Target, a GntR-family transcriptional regulator from Pseudomonadaceae: MSSMREILELRLGLESQAVALAARRRTEEQLAAMRQALDDYQDALAGARSCVEADRRFHLLIAEATGNPYFGEIMRHPGDAPIPRNRIDSGERNGKELARHGYLANLEHEAILKAIRHQDPDAARAAMWSHLSNSRERFAPDE

Starting minibinder, 63 residues: MSSRLLEIDPERGKVDGYNIRDSRPYRRDAGKSPLIVAHLEHPDRPDLLAVFDPDTNTAVLLE

Predicted complex (target, then binder):
Amino acid sequence: MSSMREILELRLGLESQAVALAARRRTEEQLAAMRQALDDYQDALAGARSCVEADRRFHLLIAEATGNPYFGEIMRHPGDAPIPRNRIDSGERNGKELARHGYLANLEHEAILKAIRHQDPDAARAAMWSHLSNSRERFAPDE
Amino acid sequence: MSSRLLEIDPERGKVDGYNIRDSRPYRRDAGKSPLIVAHLEHPDRPDLLAVFDPDTNTAVLLE
């Protein structure tokens, strides 16, 4: 059985590839949809509601903007590839901690969208890698 | 957006001469077999990501 590290590395590689392709291939309509998903994320955060659906939609829009339908199929059902941002976001934390993690993730989402808007695949890959690595640390009981 | 068919040898763990460093099944909608996503490595070429679709018996690069 592969280690958790190997599972996370494959997922990080997959999503980093998707975002680099999306930065090169996205349409203006797709970019606008990504902006709307992040606006919905911010609205949910401000209203103390779950950000999970908006977060999922943002990542799926990136997968769709790759132009390769397999990214959407793979990323729509995360399965046994646990990047633990949505699945660990349980009621084990107080509302201030949860809001702070959502706020930090929002800043990371904005950096990703900026790179996609600028059509900069290298910046997009780096921003997504950093976001997923930070998300893992925020929700995992570390070592 | 070029996706080309790749030859998979699952007994040897190779795809188009690349070694499979890691692979995972990813579930899809009901009624479809899981996709197999693989990280491919080669001593002389950059790493690649590929997907195998068991329902169509095809493998392509994720690009």

The site is largely helical. Target residues Ile7, Leu10, Leu14, Tyr70, Phe71 and Ile74 provide a hydrophobic surface, accompanied by the polar Gln17 and Asn68 and the acidic Glu6, Glu73 and Asp80. The binder faces it with four strands and their adjoining loops.

All structures described here, and all gains and losses in binding, are computed rather than measured. Each design is built from and compared with the parent sequence, the best so far. Swapped residues belong to the binder, and their contact partners to the target.

## Design 1

Phenylalanine stands in place of Tyr26, which rests on target Ile74 from strand 1, and valine in place of Leu62, a loop residue touching Phe71 and Ile74. The modeled complex suggests that the pair loosens binding relative to the parent sequence. No reliable pose emerges; valine may be too short to fill leucine's space.

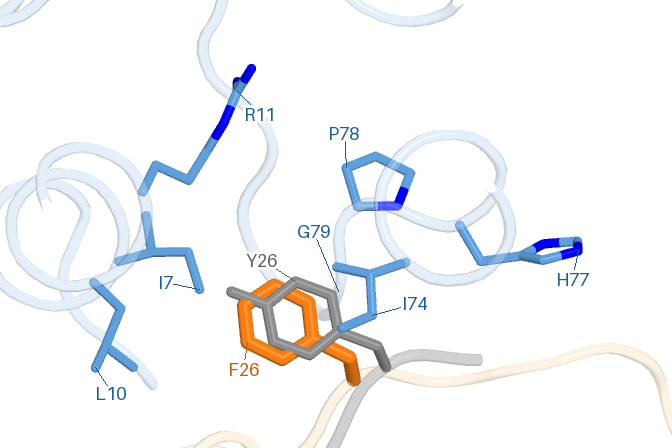
Phenylalanine in place of Tyr26, with the old side chain gray, the new one orange and target residues, including Ile7, Leu10 and Ile74, blue. In every panel, a dashed line is a polar contact in that particular model; only those that persist from model to model count as bonds in the text.

## Design 2

Two loop swaps put serine in place of Arg27, which grazes target Glu73 and His77, and arginine in place of Leu62, which contacts Phe71 and Ile74. This variant is predicted to bind worse. Its placement is uncertain, but a charge would plausibly be costly against those hydrophobic residues.

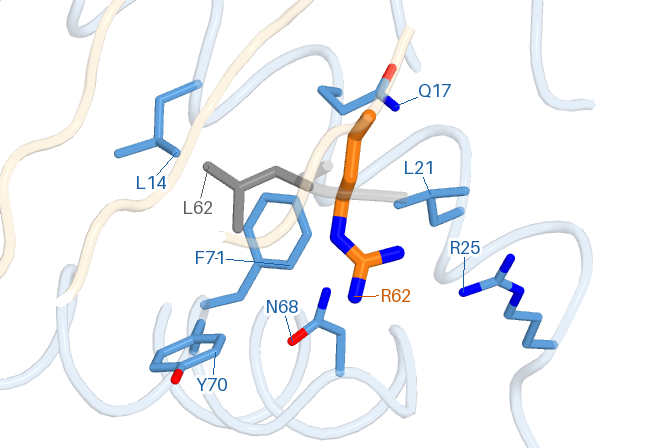
Arginine in place of Leu62, overlaid on the parent pose near target Leu14, Gln17 and Phe71.

## Design 3

Glutamine goes in place of Met1, which touches target Arg25 and Gly67. Strand 1 takes asparagine in place of Asp22 and isoleucine in place of Ser23, both marginal contacts, and tyrosine in place of Arg24, which lies on Ile7 and Leu10. Were the binder to adopt all four, the expected result would be a loss of binding. Without a dependable pose, the cause is unresolved.

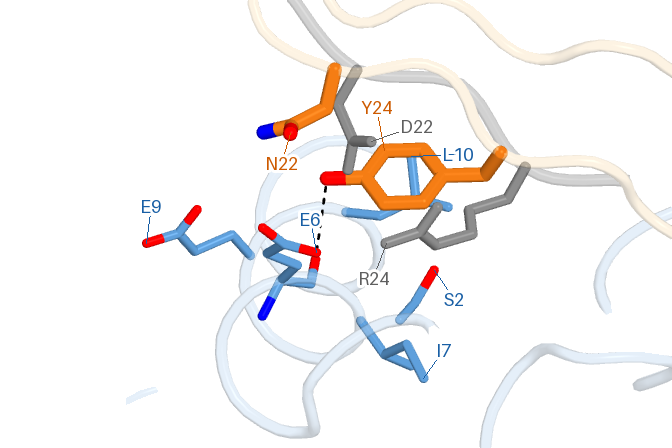
Tyrosine in place of Arg24 and asparagine in place of Asp22, near target Glu6, Ile7 and Leu10.

## Design 4

The parent, still the starting sequence, receives tyrosine in place of Arg24 and phenylalanine in place of Tyr26. The old arginine touches target Ile7 and Leu10, and the old tyrosine Ile74. The modeled complex suggests that these swaps greatly tighten binding, and the design becomes the parent sequence.

Binder Tyr24 contacts Ile7 and hydrogen-bonds to Asp80, while Phe26 reaches Ile7, Leu10, Arg11 and Ile74. Binder Val37 shifts from Ile74 to Leu14. Losing the hydroxyl may let ring 26 settle among nonpolar side chains, although neither swap is tested alone.

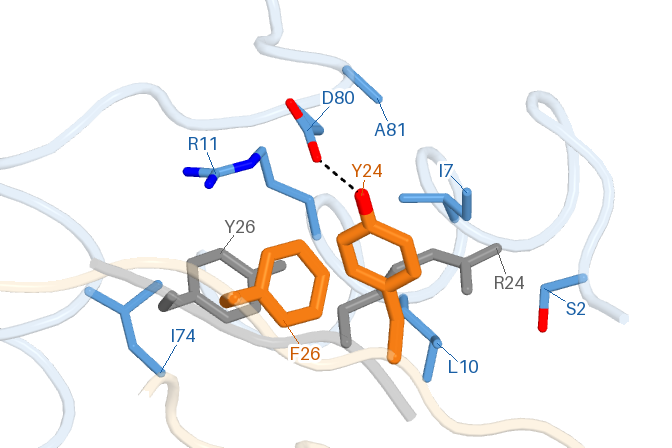
Phenylalanine in place of Tyr26 and tyrosine in place of Arg24, near target Ile7, Leu10, Ile74 and Asp80.

## Design 5

Strand 4 takes proline in place of Leu61, which only brushes target Asn68. This variant is predicted to bind better, and the proline is carried forward. Contact with Asn68 stays marginal and does not explain the gain. Proline restricts the backbone, which might steady the neighboring binder residues 62 and 63.

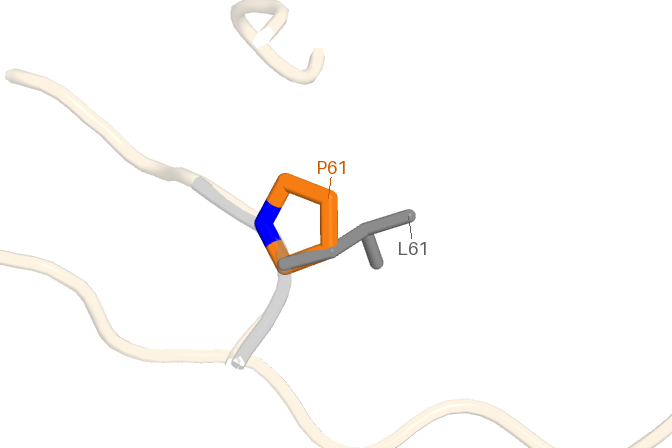
Proline in place of Leu61, with no target residue near enough to be drawn.

## Design 6

Methionine goes in place of Leu35, which meets target Tyr70 and Ile74 from strand 2, and isoleucine in place of Pro61, which skims Asn68. Adopting both would bring a large predicted loss of binding. No clear pose results, but the pair removes the favorable proline and may also disturb leucine's compact fit.

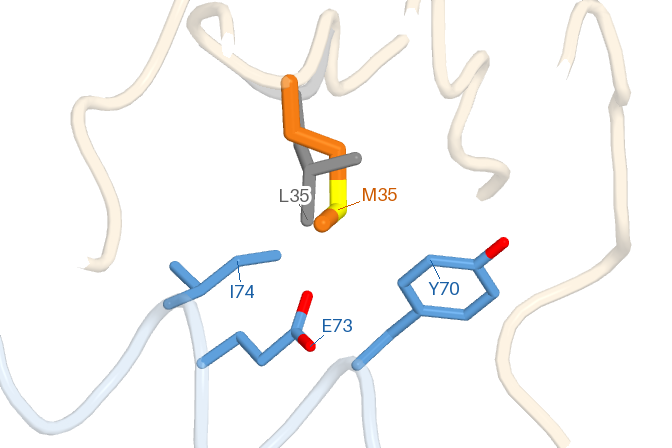
Methionine in place of Leu35, beside target Tyr70, Glu73 and Ile74.

## Design 7

This design has serine in place of Arg4, lysine in place of Asp29, isoleucine in place of Val37 and valine in place of Leu62. Arg4 has no lasting partner, Asp29 bonds to target Arg76 and His77, Val37 touches Leu14, and Leu62 touches Phe71. Modeling suggests much looser binding, with no settled pose. Charge reversal near Arg76 and a shorter side chain at 62 are both possible causes.

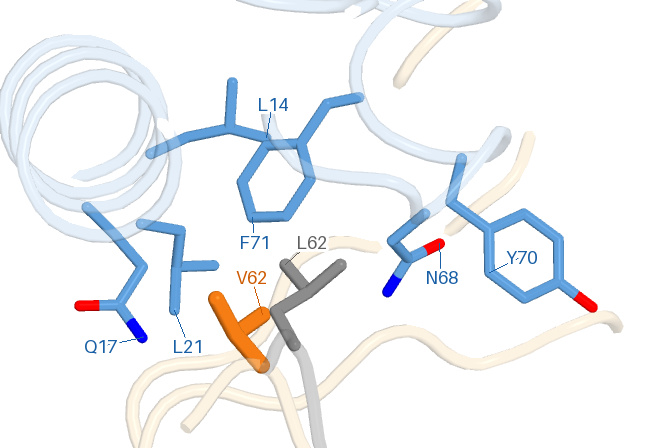
Valine in place of Leu62, overlaid on the parent pose near target Leu14, Gln17 and Phe71.

## Design 8

Leucine stands in place of Phe26, which spans target Ile7, Leu10, Arg11 and Ile74. Tyrosines go in place of Leu35 and Val60, both against Tyr70, and isoleucine in place of Thr56, which grazes it. The variant is predicted to bind far worse. Its geometry is uncertain, though two added rings could crowd Tyr70 while leucine underfills the space at 26.

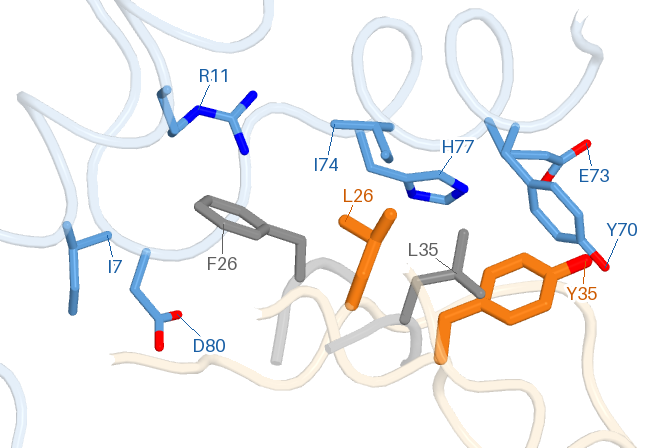
Leucine in place of Phe26 and tyrosine in place of Leu35, near target Ile7, Tyr70 and Ile74.

## Design 9

Valine goes in place of Tyr24, which contacts target Ile7 and Asp80, and leucine in place of Val60, which contacts Tyr70. Were the binder to take both, computed binding would fall sharply.

Val24 touches Ile7 and Leu10 but not Asp80, and Leu60 keeps Tyr70. Binder Phe26 loses Ile7 and Leu10, and Asp22 loses Leu10, although Val37 gains Leu10 and Ile74. The swaps may therefore unseat strand 1, with effects beyond the altered positions.

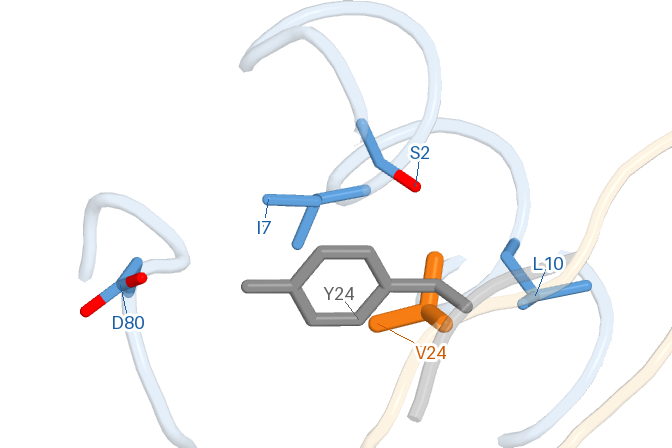
Valine in place of Tyr24, near target Ile7, Leu10 and Asp80.

## Design 10

The swaps are asparagine in place of Asp22, arginine in place of Tyr24, glutamate in place of Asp29 and methionine in place of Leu62. Asp22 sits near the like-charged target Glu6, Tyr24 touches Ile7 and Asp80, Asp29 bonds to Arg76 and His77, and Leu62 rests on Phe71. The modeled complex suggests tighter binding, and all four enter the parent sequence.

Asn22 hydrogen-bonds to the backbone of Glu6, and Arg24 forms a salt bridge with its side chain while touching Ser3, Ile7 and Leu10. Met62 covers Leu14, Tyr70 and Phe71, keeping a backbone hydrogen bond to Gln17, and binder Phe26 gains Leu14. Better charge pairing and broader packing may outweigh the drawbacks of Glu29, which loses aspartate's bonds and approaches the acidic Glu73.

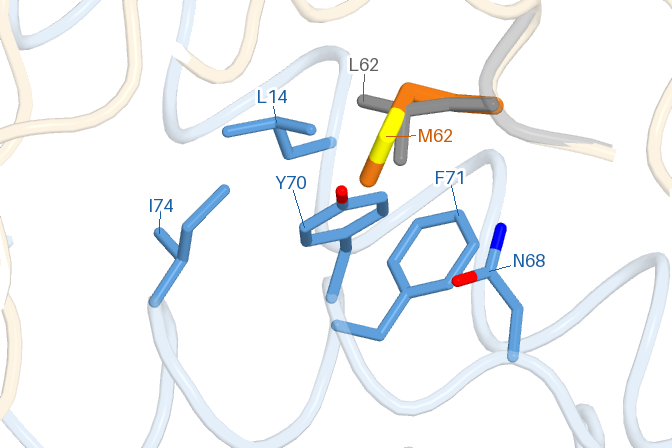
Methionine in place of Leu62, near target Leu14, Tyr70 and Phe71.

## Design 11

Aspartate stands in place of Arg24, the partner of target Glu6, and arginine in place of Met62, which covers Leu14, Tyr70 and Phe71. This variant is expected to bind far worse. No pose is trustworthy, but repulsion from Glu6 and a charge on the hydrophobic surface are likely penalties.

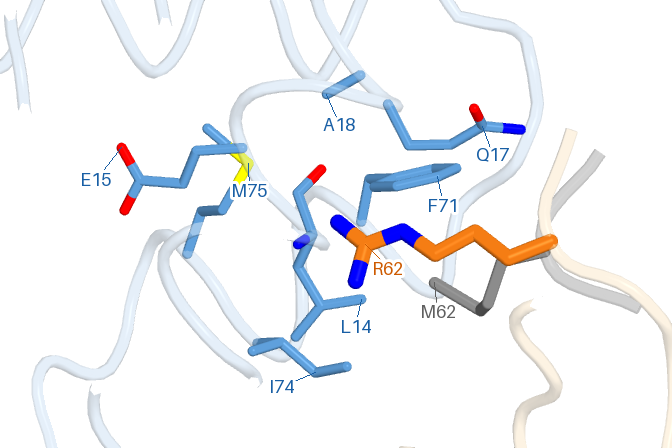
Arginine in place of Met62, overlaid on the parent pose near target Leu14, Phe71 and Ile74.

## Design 12

Tyrosines go in place of Asn22 and Arg24, both bonded to target Glu6. Lysine goes in place of Arg28, a loop partner of Glu73, and histidine in place of Leu35, which lies on Tyr70 and Ile74. Together they would cause a large predicted loss of binding. The complex is poorly defined; lost bonds to Glu6 and added polarity at 35 could each contribute.

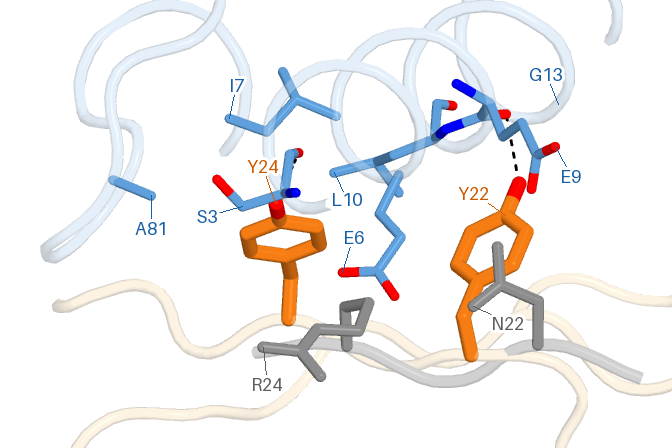
Tyrosines in place of Arg24 and Asn22, near target Glu6, Ile7 and Leu10.

## Design 13

Alanine stands in place of Arg24 and leucine in place of Phe26, both of which contact target Ile7 and Leu10. Methionine goes in place of Leu35, against Tyr70 and Ile74, and arginine in place of Glu63, which has a backbone hydrogen bond to Asn68. Modeling suggests much looser binding and gives no firm placement. Smaller side chains on strand 1 may leave its hydrophobic partners poorly covered.

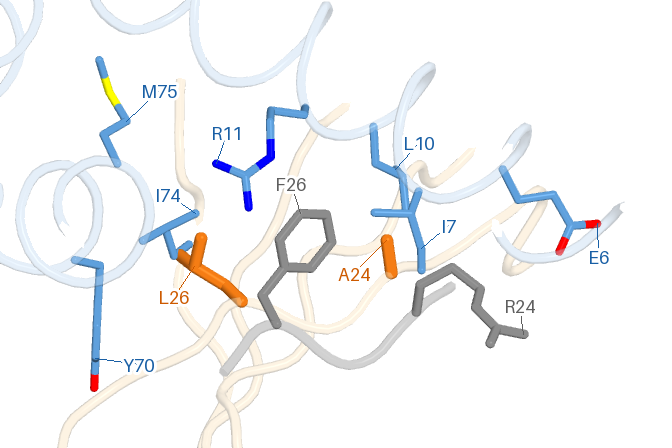
Leucine in place of Phe26 and alanine in place of Arg24, overlaid on the parent pose near target Glu6, Ile7 and Leu10.

## Design 14

Glutamate goes in place of Phe26, which sits among target Ile7, Leu10, Arg11, Leu14 and Ile74, and methionine in place of Asp53, which hydrogen-bonds to Tyr70 from strand 3. The variant is predicted to bind far worse and cannot be placed reliably. Burying a carboxylate and giving up that hydrogen bond are both plausible costs.

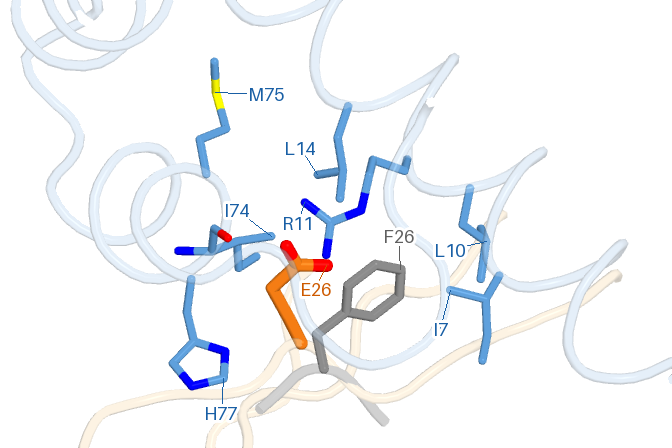
Glutamate in place of Phe26, overlaid on the parent pose near target Ile7, Leu10, Leu14 and Ile74.

## Design 15

Proline stands in place of Arg28, which forms a salt bridge with target Glu73, and phenylalanine in place of Leu35, which touches Tyr70 and Ile74. Were the binder to accept both, a large loss of binding would be expected. The pose is unresolved, but proline cannot keep the salt bridge, and the aromatic ring may be too bulky.

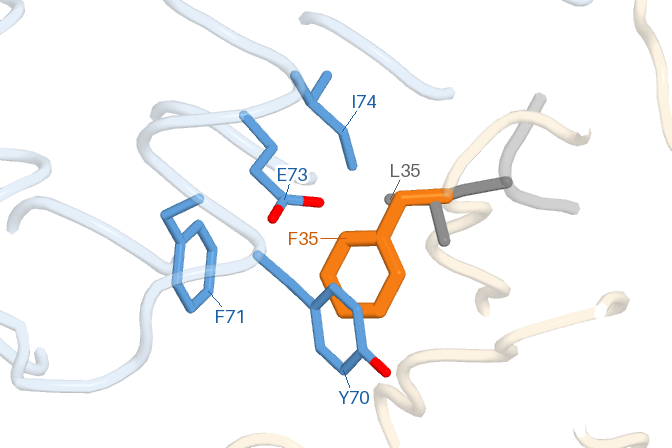
Phenylalanine in place of Leu35, overlaid on the parent pose near target Tyr70, Glu73 and Ile74.

## Design 16

Arginine goes in place of Asn22, which bonds to the backbone of target Glu6, and tryptophan in place of Leu49, which meets Leu14 from strand 3. The modeled complex suggests that the pair greatly loosens binding.

Arg22 forms a salt bridge with Glu9 and Trp49 touches Leu10 and Gly13, but binder positions 26 and 49 both lose Leu14. The new contacts apparently cannot repay the lost packing and hydrogen bond.

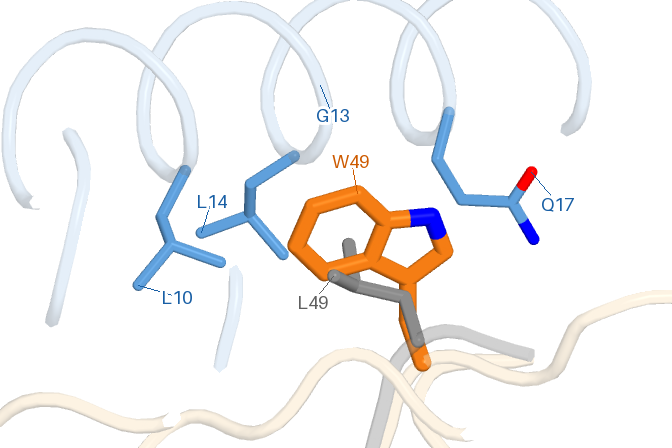
Tryptophan in place of Leu49, near target Leu10, Gly13, Leu14 and Gln17.

## Design 17

This design has tyrosine in place of Phe26, leucine in place of Arg27, proline in place of Val60 and methionine in place of Glu63. The old residues engage, respectively, the hydrophobic patch around target Leu10, Asp80 through a salt bridge, Tyr70 and Asn68. The variant is predicted to bind far worse, with no credible pose. A buried hydroxyl, the missing salt bridge or a distorted strand 4 could be responsible.

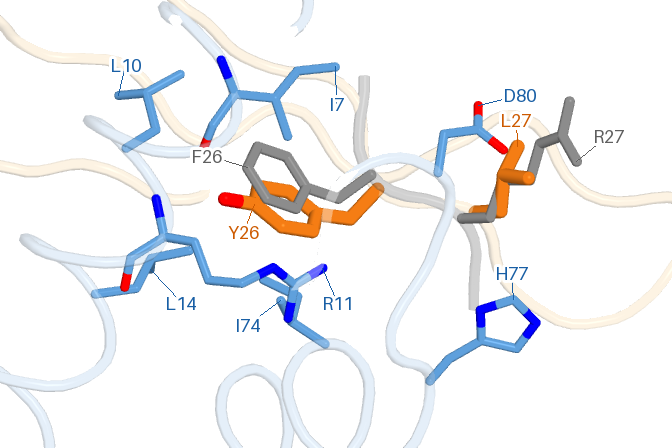
Tyrosine in place of Phe26 and leucine in place of Arg27, overlaid on the parent pose near target Leu10, Ile74 and Asp80.

## Design 18

Isoleucine goes in place of Ser23, which brushes target Leu10, and tyrosine in place of Arg24, which pairs with Glu6. Lysine goes in place of Arg28, paired with Glu73, and arginine in place of Glu63, bonded to Asn68. Adopting these would sharply reduce predicted binding. The arrangement is uncertain, and since Tyr24 also appears in a favorable design, its effect may depend on the accompanying residues.

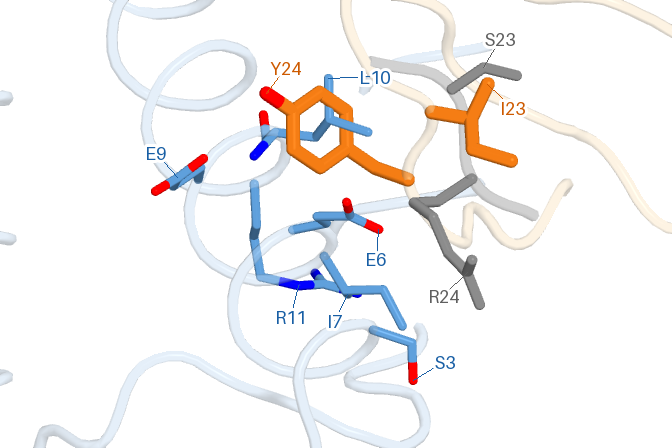
Tyrosine in place of Arg24 and isoleucine in place of Ser23, overlaid on the parent pose near target Glu6, Ile7 and Leu10.

## What the predictions favor

The best sequence overall is design 10: MSSRLLEIDPERGKVDGYNIRNSRPFRREAGKSPLIVAHLEHPDRPDLLAVFDPDTNTAVPME

It differs from the start by Asn22, Phe26, Glu29, Pro61 and Met62. It is predicted to bind far better, with a confidently modeled interface.

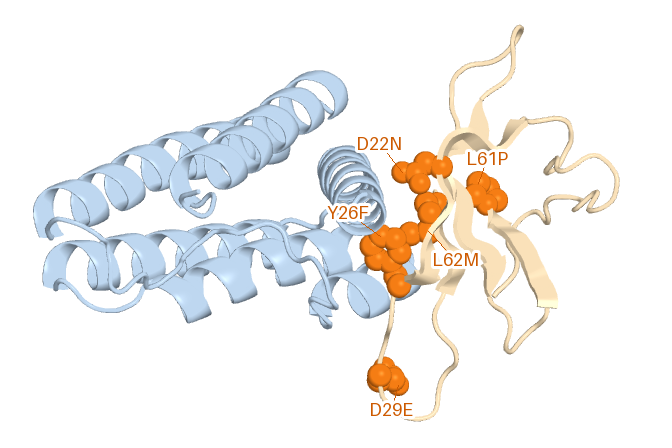
The whole final complex, with the target pale blue, the binder pale orange and side chains that differ from the start as orange spheres.

The predictions favor a closely fitted hydrophobic center. Binder Phe26 spans target Ile7, Leu10, Leu14 and Ile74, and the flexible, nonpolar Met62 covers Leu14, Tyr70 and Phe71. Modest aliphatic side chains at binder positions 35, 51 and 60 surround target Tyr70, while those at 37 and 49 meet Leu14. Proline at 61 is the only swap shown to help on its own; the other preferences are inferred from grouped swaps and modeled contacts.

Around that center, the favored binder answers the target's acids, with Asn22 and Arg24 at Glu6, Arg27 at Asp80, and Arg28 and Lys32 at Glu73. It also keeps the hydrogen bond from Asp53 to target Tyr70, and backbone hydrogen bonds from positions 62 and 63 to Gln17 and Asn68. The predictions disfavor combinations that put charged or smaller side chains at 26 or 62, bulky rings at 35, 49 or 60, or a small or acidic residue at 24.